# Fitting a minibinder to a DUF2141 protein

How does a small helical protein take hold of a surface made largely of loops? The site on this DUF2141 domain-containing protein from Spirosoma mixes oily side chains with serines and backbone groups. A binder must shelter the first from water while offering hydrogen-bond partners to the rest. All structures and binding effects here are predicted by computation, and none has been measured.

Target sequence: MKKQFAFPALAFLLVTGSVYAQQTISVTVKTPPTKSGTIHAALCNKADDFLTQTFKEVTAKATPDGNTVLTFSGIPKGEYAVRLYQDVNGDGVANTGMFGMPKEPFGFSNNPSVSFGPPSFQKAKFAVGDAPVALVVRLINVN

Starting binder, 69 residues: DIDYEELFEEIKKRPYAFKITLGLYEIWKKTRDPRIANVVRRLLEELLKNYDPDEEKRKIAEEILRELQ

Predicted structure:
């Protein structure tokens, strides 16, 4: 009656591994065809500070085909939103102009309207759960 | 000299059209030009019809619309 073994520790490891799994957010960025430069993507997880808070940031050089993929790795479950801008002049700063509008191409997760200005976190948010997330964001060209 | 229909069409398509429209409203307050009032009214109605602002912006838009009646 002593052939009770061995799998409690293995089962525990499998369970704990599942609890700590973190996900990837893949963002396909559609850029204006006449623009180049570095795309900056900021991941926000604080609704009240959506336009300024950055939980993680990633960058990538805009690809010639206008479809640049940026990846956030190791993202816990939760609610997030992405802000993007394309640094056309290479200064590493999101410049703003008249009426507080960004001077360079910009965008947000879920592609919300910006007719009333920057969107709320609620309109841009998406959930990270038990699976990878894939987004498509179309940058808004500015004049 | 100003094509007010073209002005309406150009602004309604722009990102941040609401802020541009508030700028026109400030010009109307100084000039009282009814052609500017008409463009502002039409822009606010178009924006409210097609988009969902937060409550503060909705209140501002509706207050201006009441004033321009």
């Amino acid at each position: 009656m002593k052939k009770q073994f061995a799998f409690p520790a293995l089962a525990f490891l499998l369970v704990t591994g599942s609890v700590y799994a973190q996900q990837t957010i893949s963002v396909t960025v559609k850029t204006p065809p006449t623009k180049s430069g570095t795309i900056h993507a900021a991941l926000c997880n604080k609704a009240d500070d959506f336009l300024t808070q950055t939980f993680k940031e990633v960058t990538a050089k805009a690809t010639p085909d206008g479809n640049t993929v940026l990846t956030f790795s190791g993202i816990p479950k939760g609610e997030y939103a992405v802000r993007l801008y394309q640094d056309v002049n290479g200064d590493g700063v999101a410049n703003t102009g008249m009426f507080g509008m960004p001077k360079e191409p910009f965008g947000f997760s879920n592609n919300p309207s910006v007719s009333f200005g920057p969107p709320s976190f609620q309109k841009a948010k998406f959930a990270v759960g038990d699976a990878p997330v894939a987004l498509v964001v179309r940058l808004i060209n500015v004049n | 000299d100003i094509d007010y229909e073209e002005l309406f069409e150009e602004i309604k398509k722009r990102p941040y059209a609401f802020k541009i429209t508030l700028g026109l409203y400030e010009i109307w307050k100084k000039t009282r030009d009814p052609r500017i009032a008409n463009v502002v009214r039409r822009l606010l109605e178009e924006l409210l019809k097609n988009y969902d602002p937060d409550e503060e912006k909705r209140k501002i838009a509706e207050e201006i619309l009441r004033e321009l009646q």

Each round edits the template, meaning the best binder so far.

## Round 1: p.Tyr16Asn and p.Phe18Ile

What happens when two aromatic residues give way to asparagine and isoleucine?

Result: The calculation strongly disfavors the pair. Binder Tyr16, in a loop, lies against target Met101, Phe106, Val114, Gly117 and Pro118, while Phe18, in helix 2, meets target Phe116. Their backbones hydrogen-bond to target Val114 and Ser115, respectively. The variant cannot be placed reliably, perhaps because smaller side chains leave this stretch unsupported.

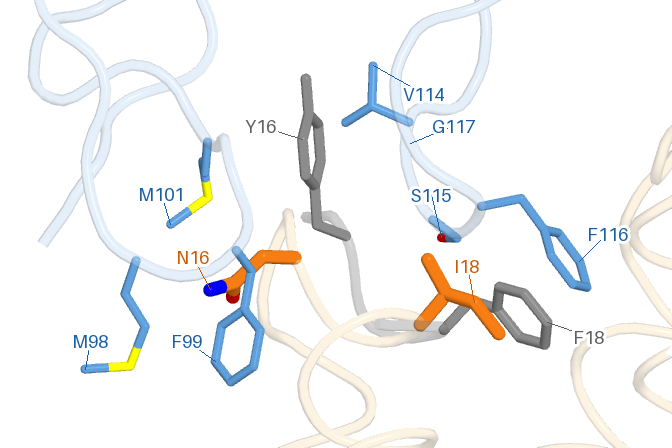
Edits p.Tyr16Asn and p.Phe18Ile laid onto the earlier pose near target Met101, Val114 and Phe116, with old side chains gray, new ones orange and target residues blue. Each close-up shows one of several predicted models, with close polar atoms joined by dashes; only those that persist from model to model count as bonds in the text.

## Round 2: p.Lys13Glu

Does reversing a charge in a binder loop matter?

Result: The variant outperforms in silico and becomes the template. Neither lysine nor glutamate keeps steady contact with the target here, so the contacts do not explain the gain.

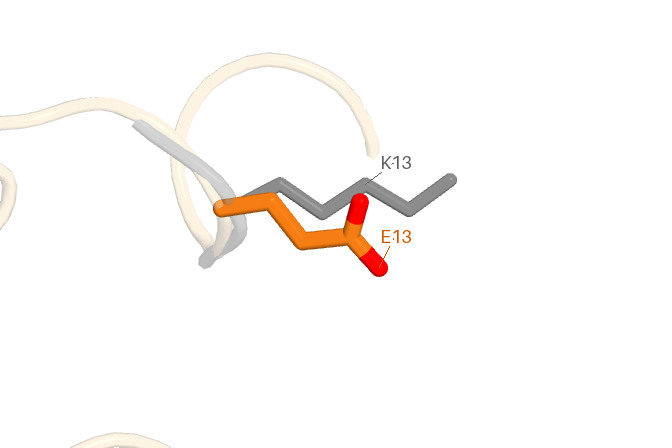
Edit p.Lys13Glu, with no target residue close enough to draw.

## Round 3: p.Ile20Leu

Can leucine stand in for its isomer in helix 2?

Result: The predicted effect is negative, and Ile20 stays. Both side chains rest against target Phe99. Moving the branch may alter the fit to that ring, although the contacts show no difference.

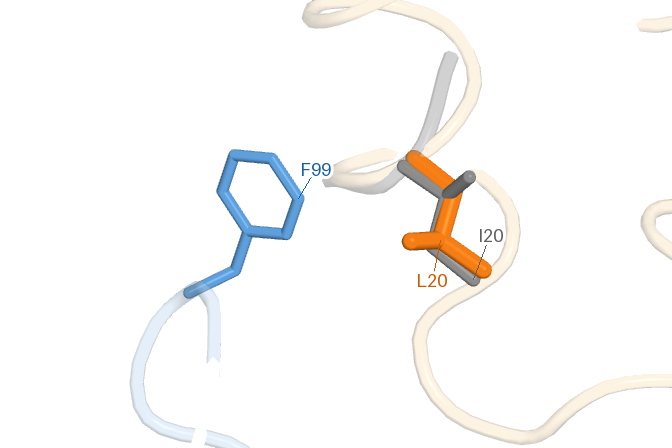
Edit p.Ile20Leu beside target Phe99.

## Round 4: p.Leu47Asn and p.Pro53Val

What follows from an amide in helix 3 and a valine in a nearby loop?

Result: This design underperforms badly in silico. Binder Leu47 and Pro53 both touch target Phe116 in the template, and the variant has no dependable docking position. Asparagine is a poor match for an oily ring, and removing proline may loosen the loop. Either could be responsible.

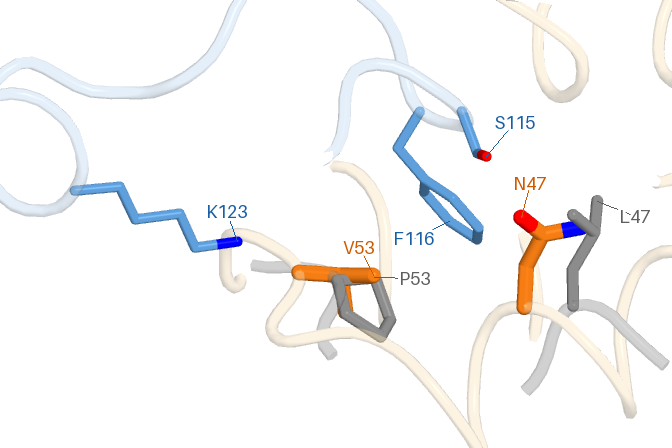
Edits p.Leu47Asn and p.Pro53Val near target Ser115, Phe116 and Lys123.

## Round 5: p.Phe18Leu, p.Lys19Gln and p.Lys57Ile

How does the binder respond to trading a ring and two positive charges?

Result: The predicted effect is strongly negative. In the template, Phe18 and helix 4's Lys57 flank target Phe116, while Lys19 leans on target Phe99. Lysine can do this because its long stem is hydrocarbon. The variant's placement is uncertain, and the three edits cannot be judged separately.

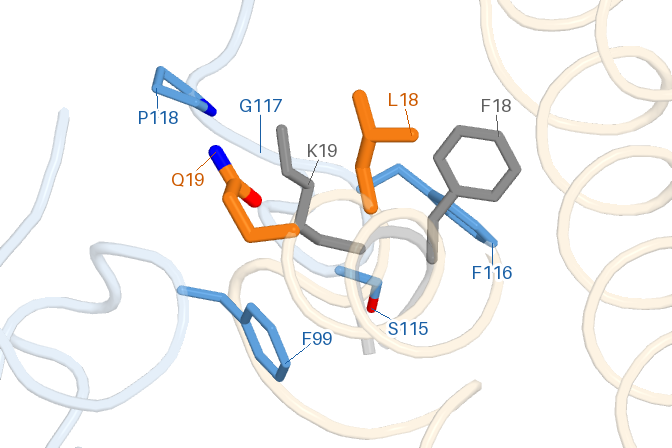
Edits p.Phe18Leu and p.Lys19Gln near target Phe99, Phe116 and Gly117.

## Round 6: p.Tyr16Asp, p.Pro53Phe and p.Lys57Thr

What if one aromatic ring leaves, another arrives and a lysine is shortened?

Result: The combination is heavily disfavored by the calculation. Binder Tyr16 covers the largely nonpolar patch around target Met101 and Phe106, where aspartate's charge would probably be costly to bury. The other edits alter two partners of target Phe116. No trustworthy complex emerges to show which matters most.

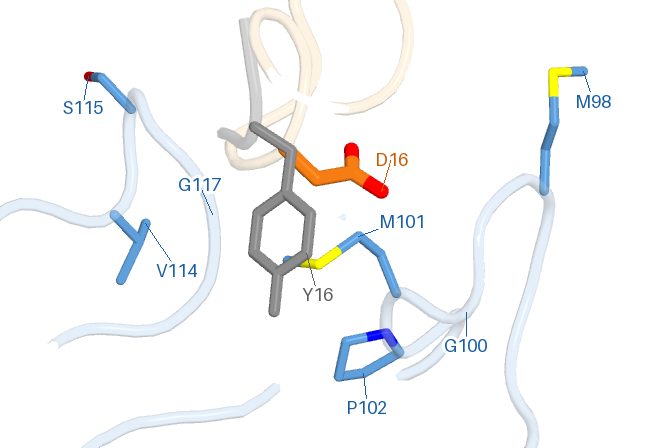
Edit p.Tyr16Asp near target Met101, Pro102 and Val114.

## Round 7: p.Pro15Ser, p.Tyr16Asn and p.Leu47Tyr

How do two small polar loop residues fare alongside a larger residue in helix 3?

Result: They fall far short of the template in silico, with no settled binding geometry. In the template, Pro15 touches target Met101 and Ile140, extending the surface that Tyr16 covers. Serine and asparagine offer less nonpolar area, and tyrosine at 47 might crowd target Phe116.

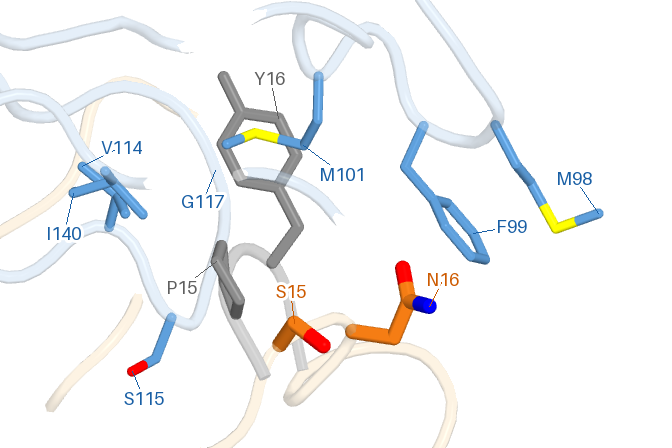
Edits p.Tyr16Asn and p.Pro15Ser near target Met101, Val114 and Ile140.

## Round 8: p.Arg14Lys, p.Lys19Gln and p.Lys30Arg

What comes of two swaps between basic residues and a glutamine in helix 2?

Result: The calculation favors this set, and all three edits enter the template. Binder Gln19 keeps lysine's contact with target Phe99 and adds hydrogen bonds to the backbone of target Phe116 and Gly117. Binder Lys57 also gains a hydrogen bond to the Phe116 backbone.

Arg14 only grazes target Met101, Ser115 and Asn143, and Lys14 grazes just Ser115. Position 30 has no steady target contact either way. Glutamine's amide suits exposed backbone and is a plausible source of the gain, but it is not tested alone, and it also appears in round 5's disfavored set.

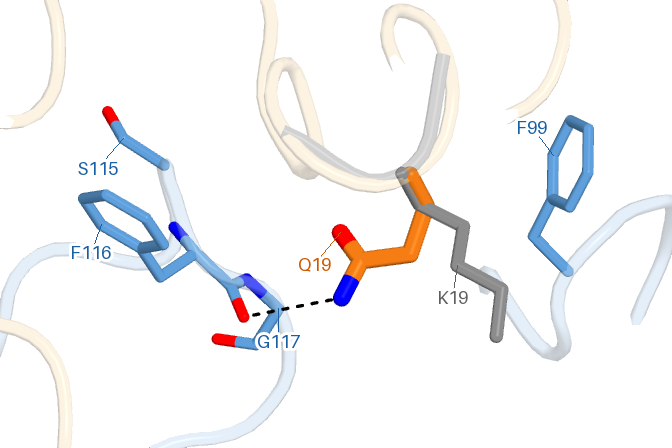
Edit p.Lys19Gln beside target Phe99, Phe116 and Gly117.

## Round 9: p.Lys59Arg

Does the choice of basic residue matter at this point in helix 4?

Result: The predicted effect is neutral, and the template keeps Lys59. The charge is preserved, and neither side chain steadily engages the target.

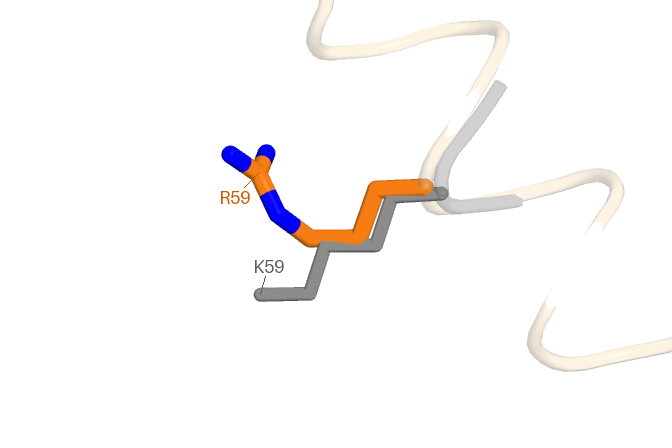
Edit p.Lys59Arg, with no target residue near enough to show.

## Round 10: p.Ile20Gly, p.Leu47Ile and p.Tyr51Phe

What happens when a side chain is removed, a branch moved and a hydroxyl dropped?

Result: The variant underperforms by a wide margin in silico, and its position on the target is unresolved. Binder Ile20 now only brushes target Phe99, but glycine could weaken helix 2. Leu47 meets target Phe116, and the loop residue Tyr51 spans target Ser113, Ser115 and Phe116. Small changes to either might disturb that fit.

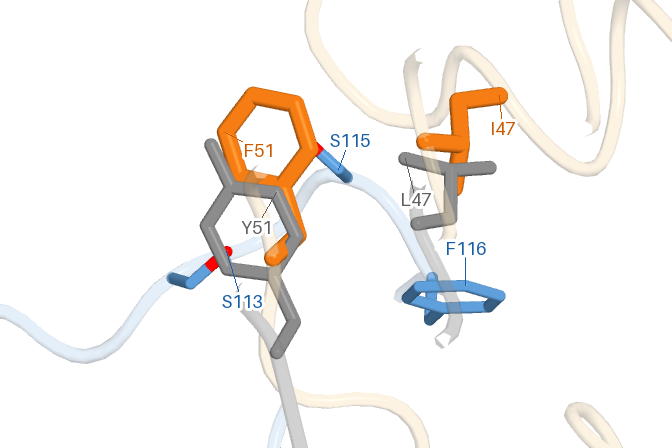
Edits p.Tyr51Phe and p.Leu47Ile near target Ser113, Ser115 and Phe116.

## Round 11: p.Lys14Gln, p.Phe18Val and p.Tyr51Asp

How does the design fare with a lysine neutralized and two rings replaced?

Result: The calculation disfavors it sharply and finds no reliable arrangement. Binder Lys14 has only a glancing contact with target Ser115, whereas Phe18 and Tyr51 both border target Phe116. Losing those rings together is the likelier cause, since valine and aspartate have much less reach.

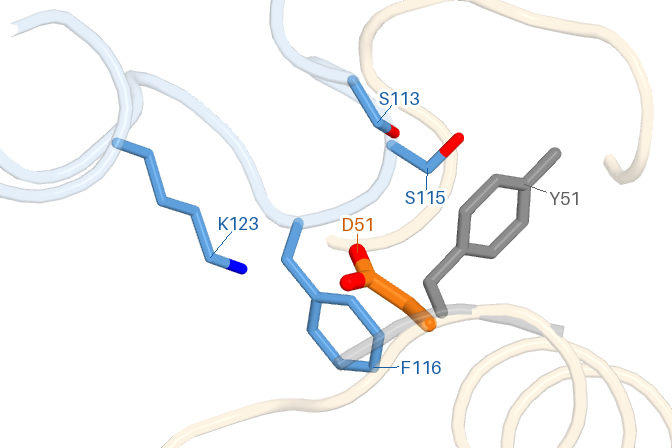
Edit p.Tyr51Asp laid onto the earlier pose near target Ser113, Ser115, Phe116 and Lys123.

## Round 12: p.Phe18Leu and p.Gln19Arg

Can leucine and arginine serve at neighboring positions in helix 2?

Result: A large negative effect is predicted, and the binding mode becomes unclear. Leucine lacks the flat face that Phe18 can offer target Phe116. Arginine donates hydrogen bonds but is longer than glutamine and charged, so it may not reproduce Gln19's fit to the target backbone.

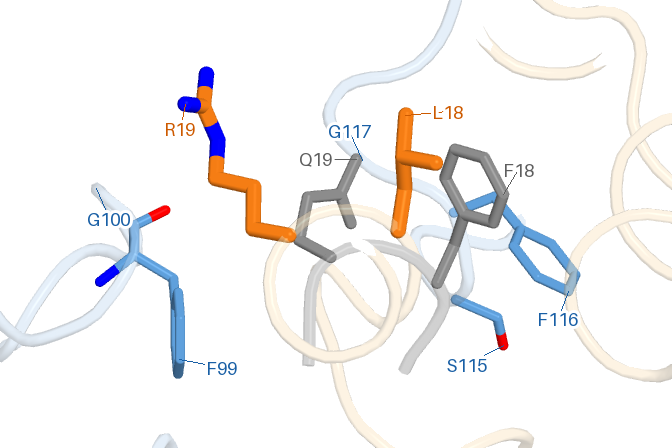
Edits p.Gln19Arg and p.Phe18Leu near target Phe99, Phe116 and Gly117.

## Round 13: p.Leu47Val

Does a single carbon make a difference in helix 3?

Result: Valine is strongly disfavored by the calculation. Binder Leu47 reaches target Phe116, while the variant cannot be docked with confidence. This edit stands alone, so being hydrophobic is apparently not enough. Leucine's length, shape or greater comfort in a helix may be needed, which fits the other replacements tried here.

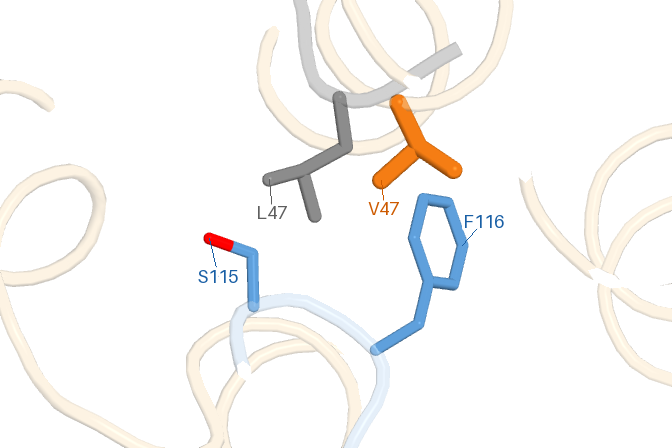
Edit p.Leu47Val laid onto the earlier pose beside target Ser115 and Phe116.

## Round 14: p.Tyr16His, p.Ile20Arg and p.Tyr51Phe

What if both tyrosines keep a ring while helix 2 gains a charge?

Result: In silico, the design underperforms severely and has no convincing placement. Histidine is smaller and more polar than Tyr16, so it may cover the target's Met101 patch poorly. Arg20 could bring charge near target Phe99, and Phe51 removes a hydroxyl from a residue bordering target serines. Their effects cannot be separated.

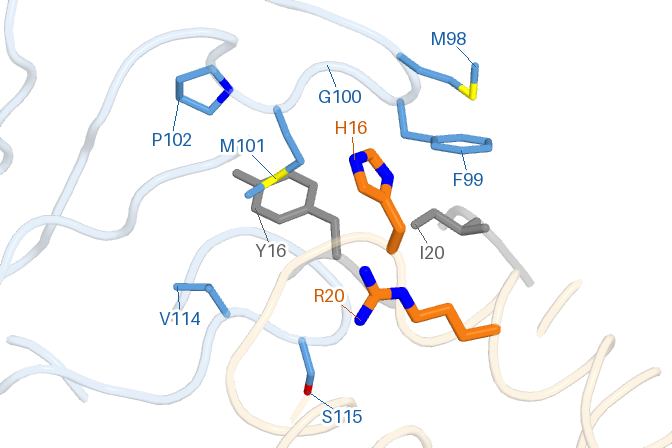
Edits p.Tyr16His and p.Ile20Arg near target Phe99, Met101 and Val114.

## Round 15: p.Phe18Leu and p.Tyr51Glu

How do leucine and glutamate compare with two aromatic residues?

Result: The predicted effect is markedly negative. Binder Leu18 retains the backbone hydrogen bond to target Ser115 and still touches Phe116. Glu51 contacts target Ser115 and Phe116 and adds hydrogen bonds to Ser113 and Ser115, while binder Lys57 gains one to the target's Pro118 backbone. These bonds seem not to repay the lost aromatic surface or the cost of taking glutamate out of water.

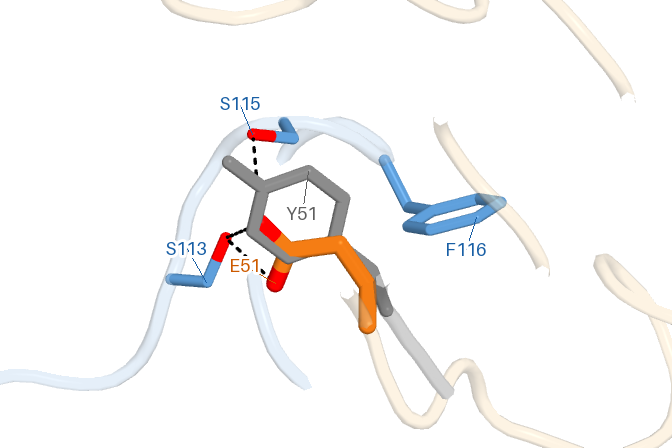
Edit p.Tyr51Glu beside target Ser113, Ser115 and Phe116.

## Round 16: p.Gly23Ala and p.Glu46Tyr

What do a methyl group in helix 2 and a ring in helix 3 change?

Result: The pair outperforms in silico, and both edits join the template. Binder Ala23 meets target Phe99, with which glycine has no steady contact, and alanine generally steadies a helix. Position 46 engages the target with neither residue, and binder Lys57 loses its hydrogen bond to the Phe116 backbone. Alanine offers the more direct explanation, though tyrosine may contribute.

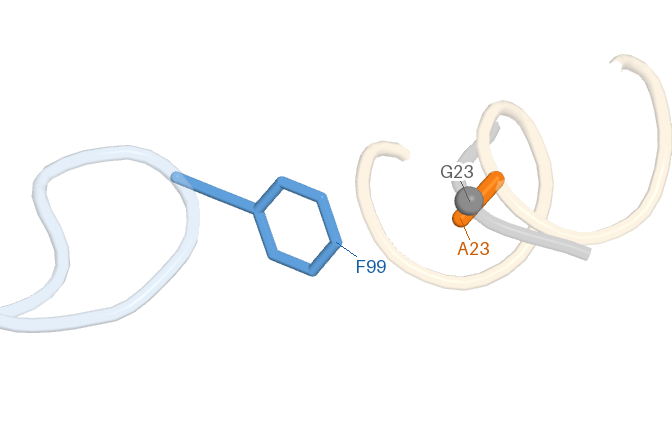
Edit p.Gly23Ala beside target Phe99.

## Round 17: p.Leu47Val, p.Pro53Ala and p.Lys57Arg

What happens when two smaller side chains accompany an arginine?

Result: The calculation disfavors the trio by a large margin. All three positions still touch target Phe116, binder Leu48 joins them, and Arg57 hydrogen-bonds to the backbone of target Phe116 and Pro118. However, binder Asp52 loses its backbone hydrogen bond to target Lys123. Given round 13, Val47 is a likely contributor, as a contact can persist while fitting less well.

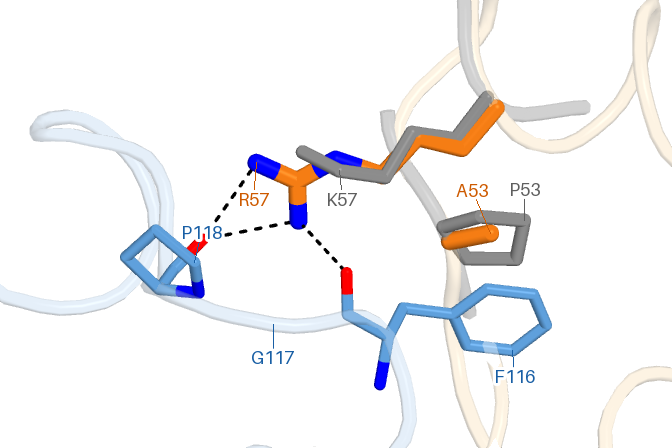
Edits p.Lys57Arg and p.Pro53Ala near target Phe116, Gly117 and Pro118.

## Round 18: p.Tyr16Asn

What does asparagine do at this loop position on its own?

Result: Its predicted effect is strongly negative, leaving no credible bound arrangement. Asparagine could in principle keep the backbone hydrogen bond to target Val114, but is probably too small to span Met101, Phe106 and Pro118. A need for tyrosine's broad ring would also fit the aspartate and histidine variants.

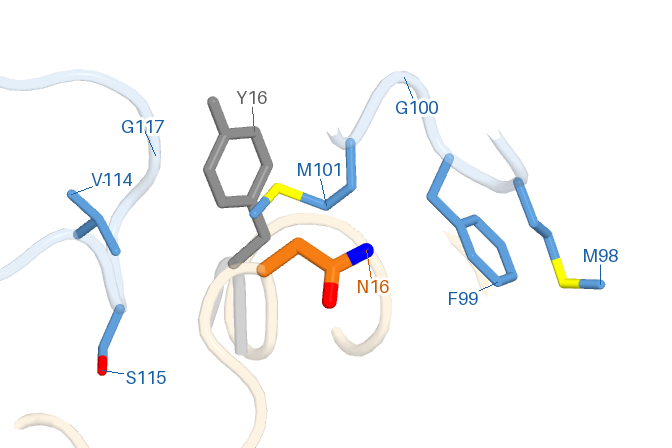
Edit p.Tyr16Asn near target Met101, Val114 and Gly117.

## The resulting design

The best design is the round 16 template, carrying p.Lys13Glu, p.Arg14Lys, p.Lys19Gln, p.Gly23Ala, p.Lys30Arg and p.Glu46Tyr. It far outperforms the starting binder in silico, and its interface is predicted with confidence.

Final sequence: DIDYEELFEEIKEKPYAFQITLALYEIWKRTRDPRIANVVRRLLEYLLKNYDPDEEKRKIAEEILRELQ

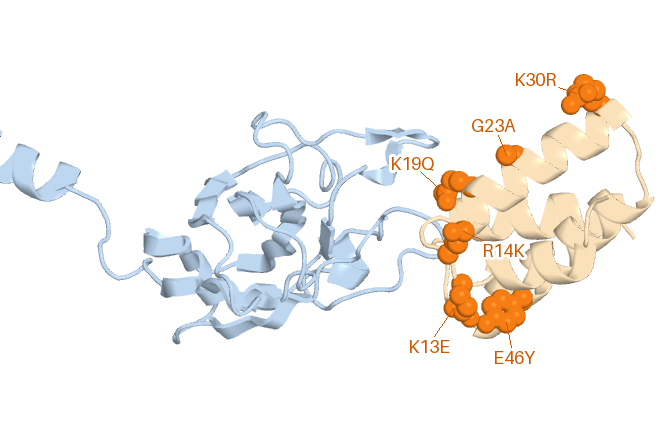
The final complex, with the target pale blue, the binder pale orange and side chains that differ from the start as orange spheres.

## What does this target want?

The predictions favor a broad aromatic at binder position 16, covering target Met101 and Phe106, with Pro15 beside target Ile140. The backbone of binder residues 16 to 18 should stay paired with target Val114 and Ser115.

Around target Phe116, they favor leucine at 47, together with Phe18, Tyr51, Pro53 and Lys57. The case for those last four is less certain, since they change only in combinations. Nearby, binder Asp52 forms a backbone hydrogen bond and a salt bridge with target Lys123.

Near target Phe99, the favored design has an amide at 19 that reaches the target backbone, isoleucine rather than leucine at 20, and a small alanine at 23. Glutamate at 13 is also favored, for reasons the contacts leave open.

The calculations argue against shrinking Tyr16 or Leu47, and against giving up close nonpolar fit around target Phe116 in exchange for extra hydrogen bonds.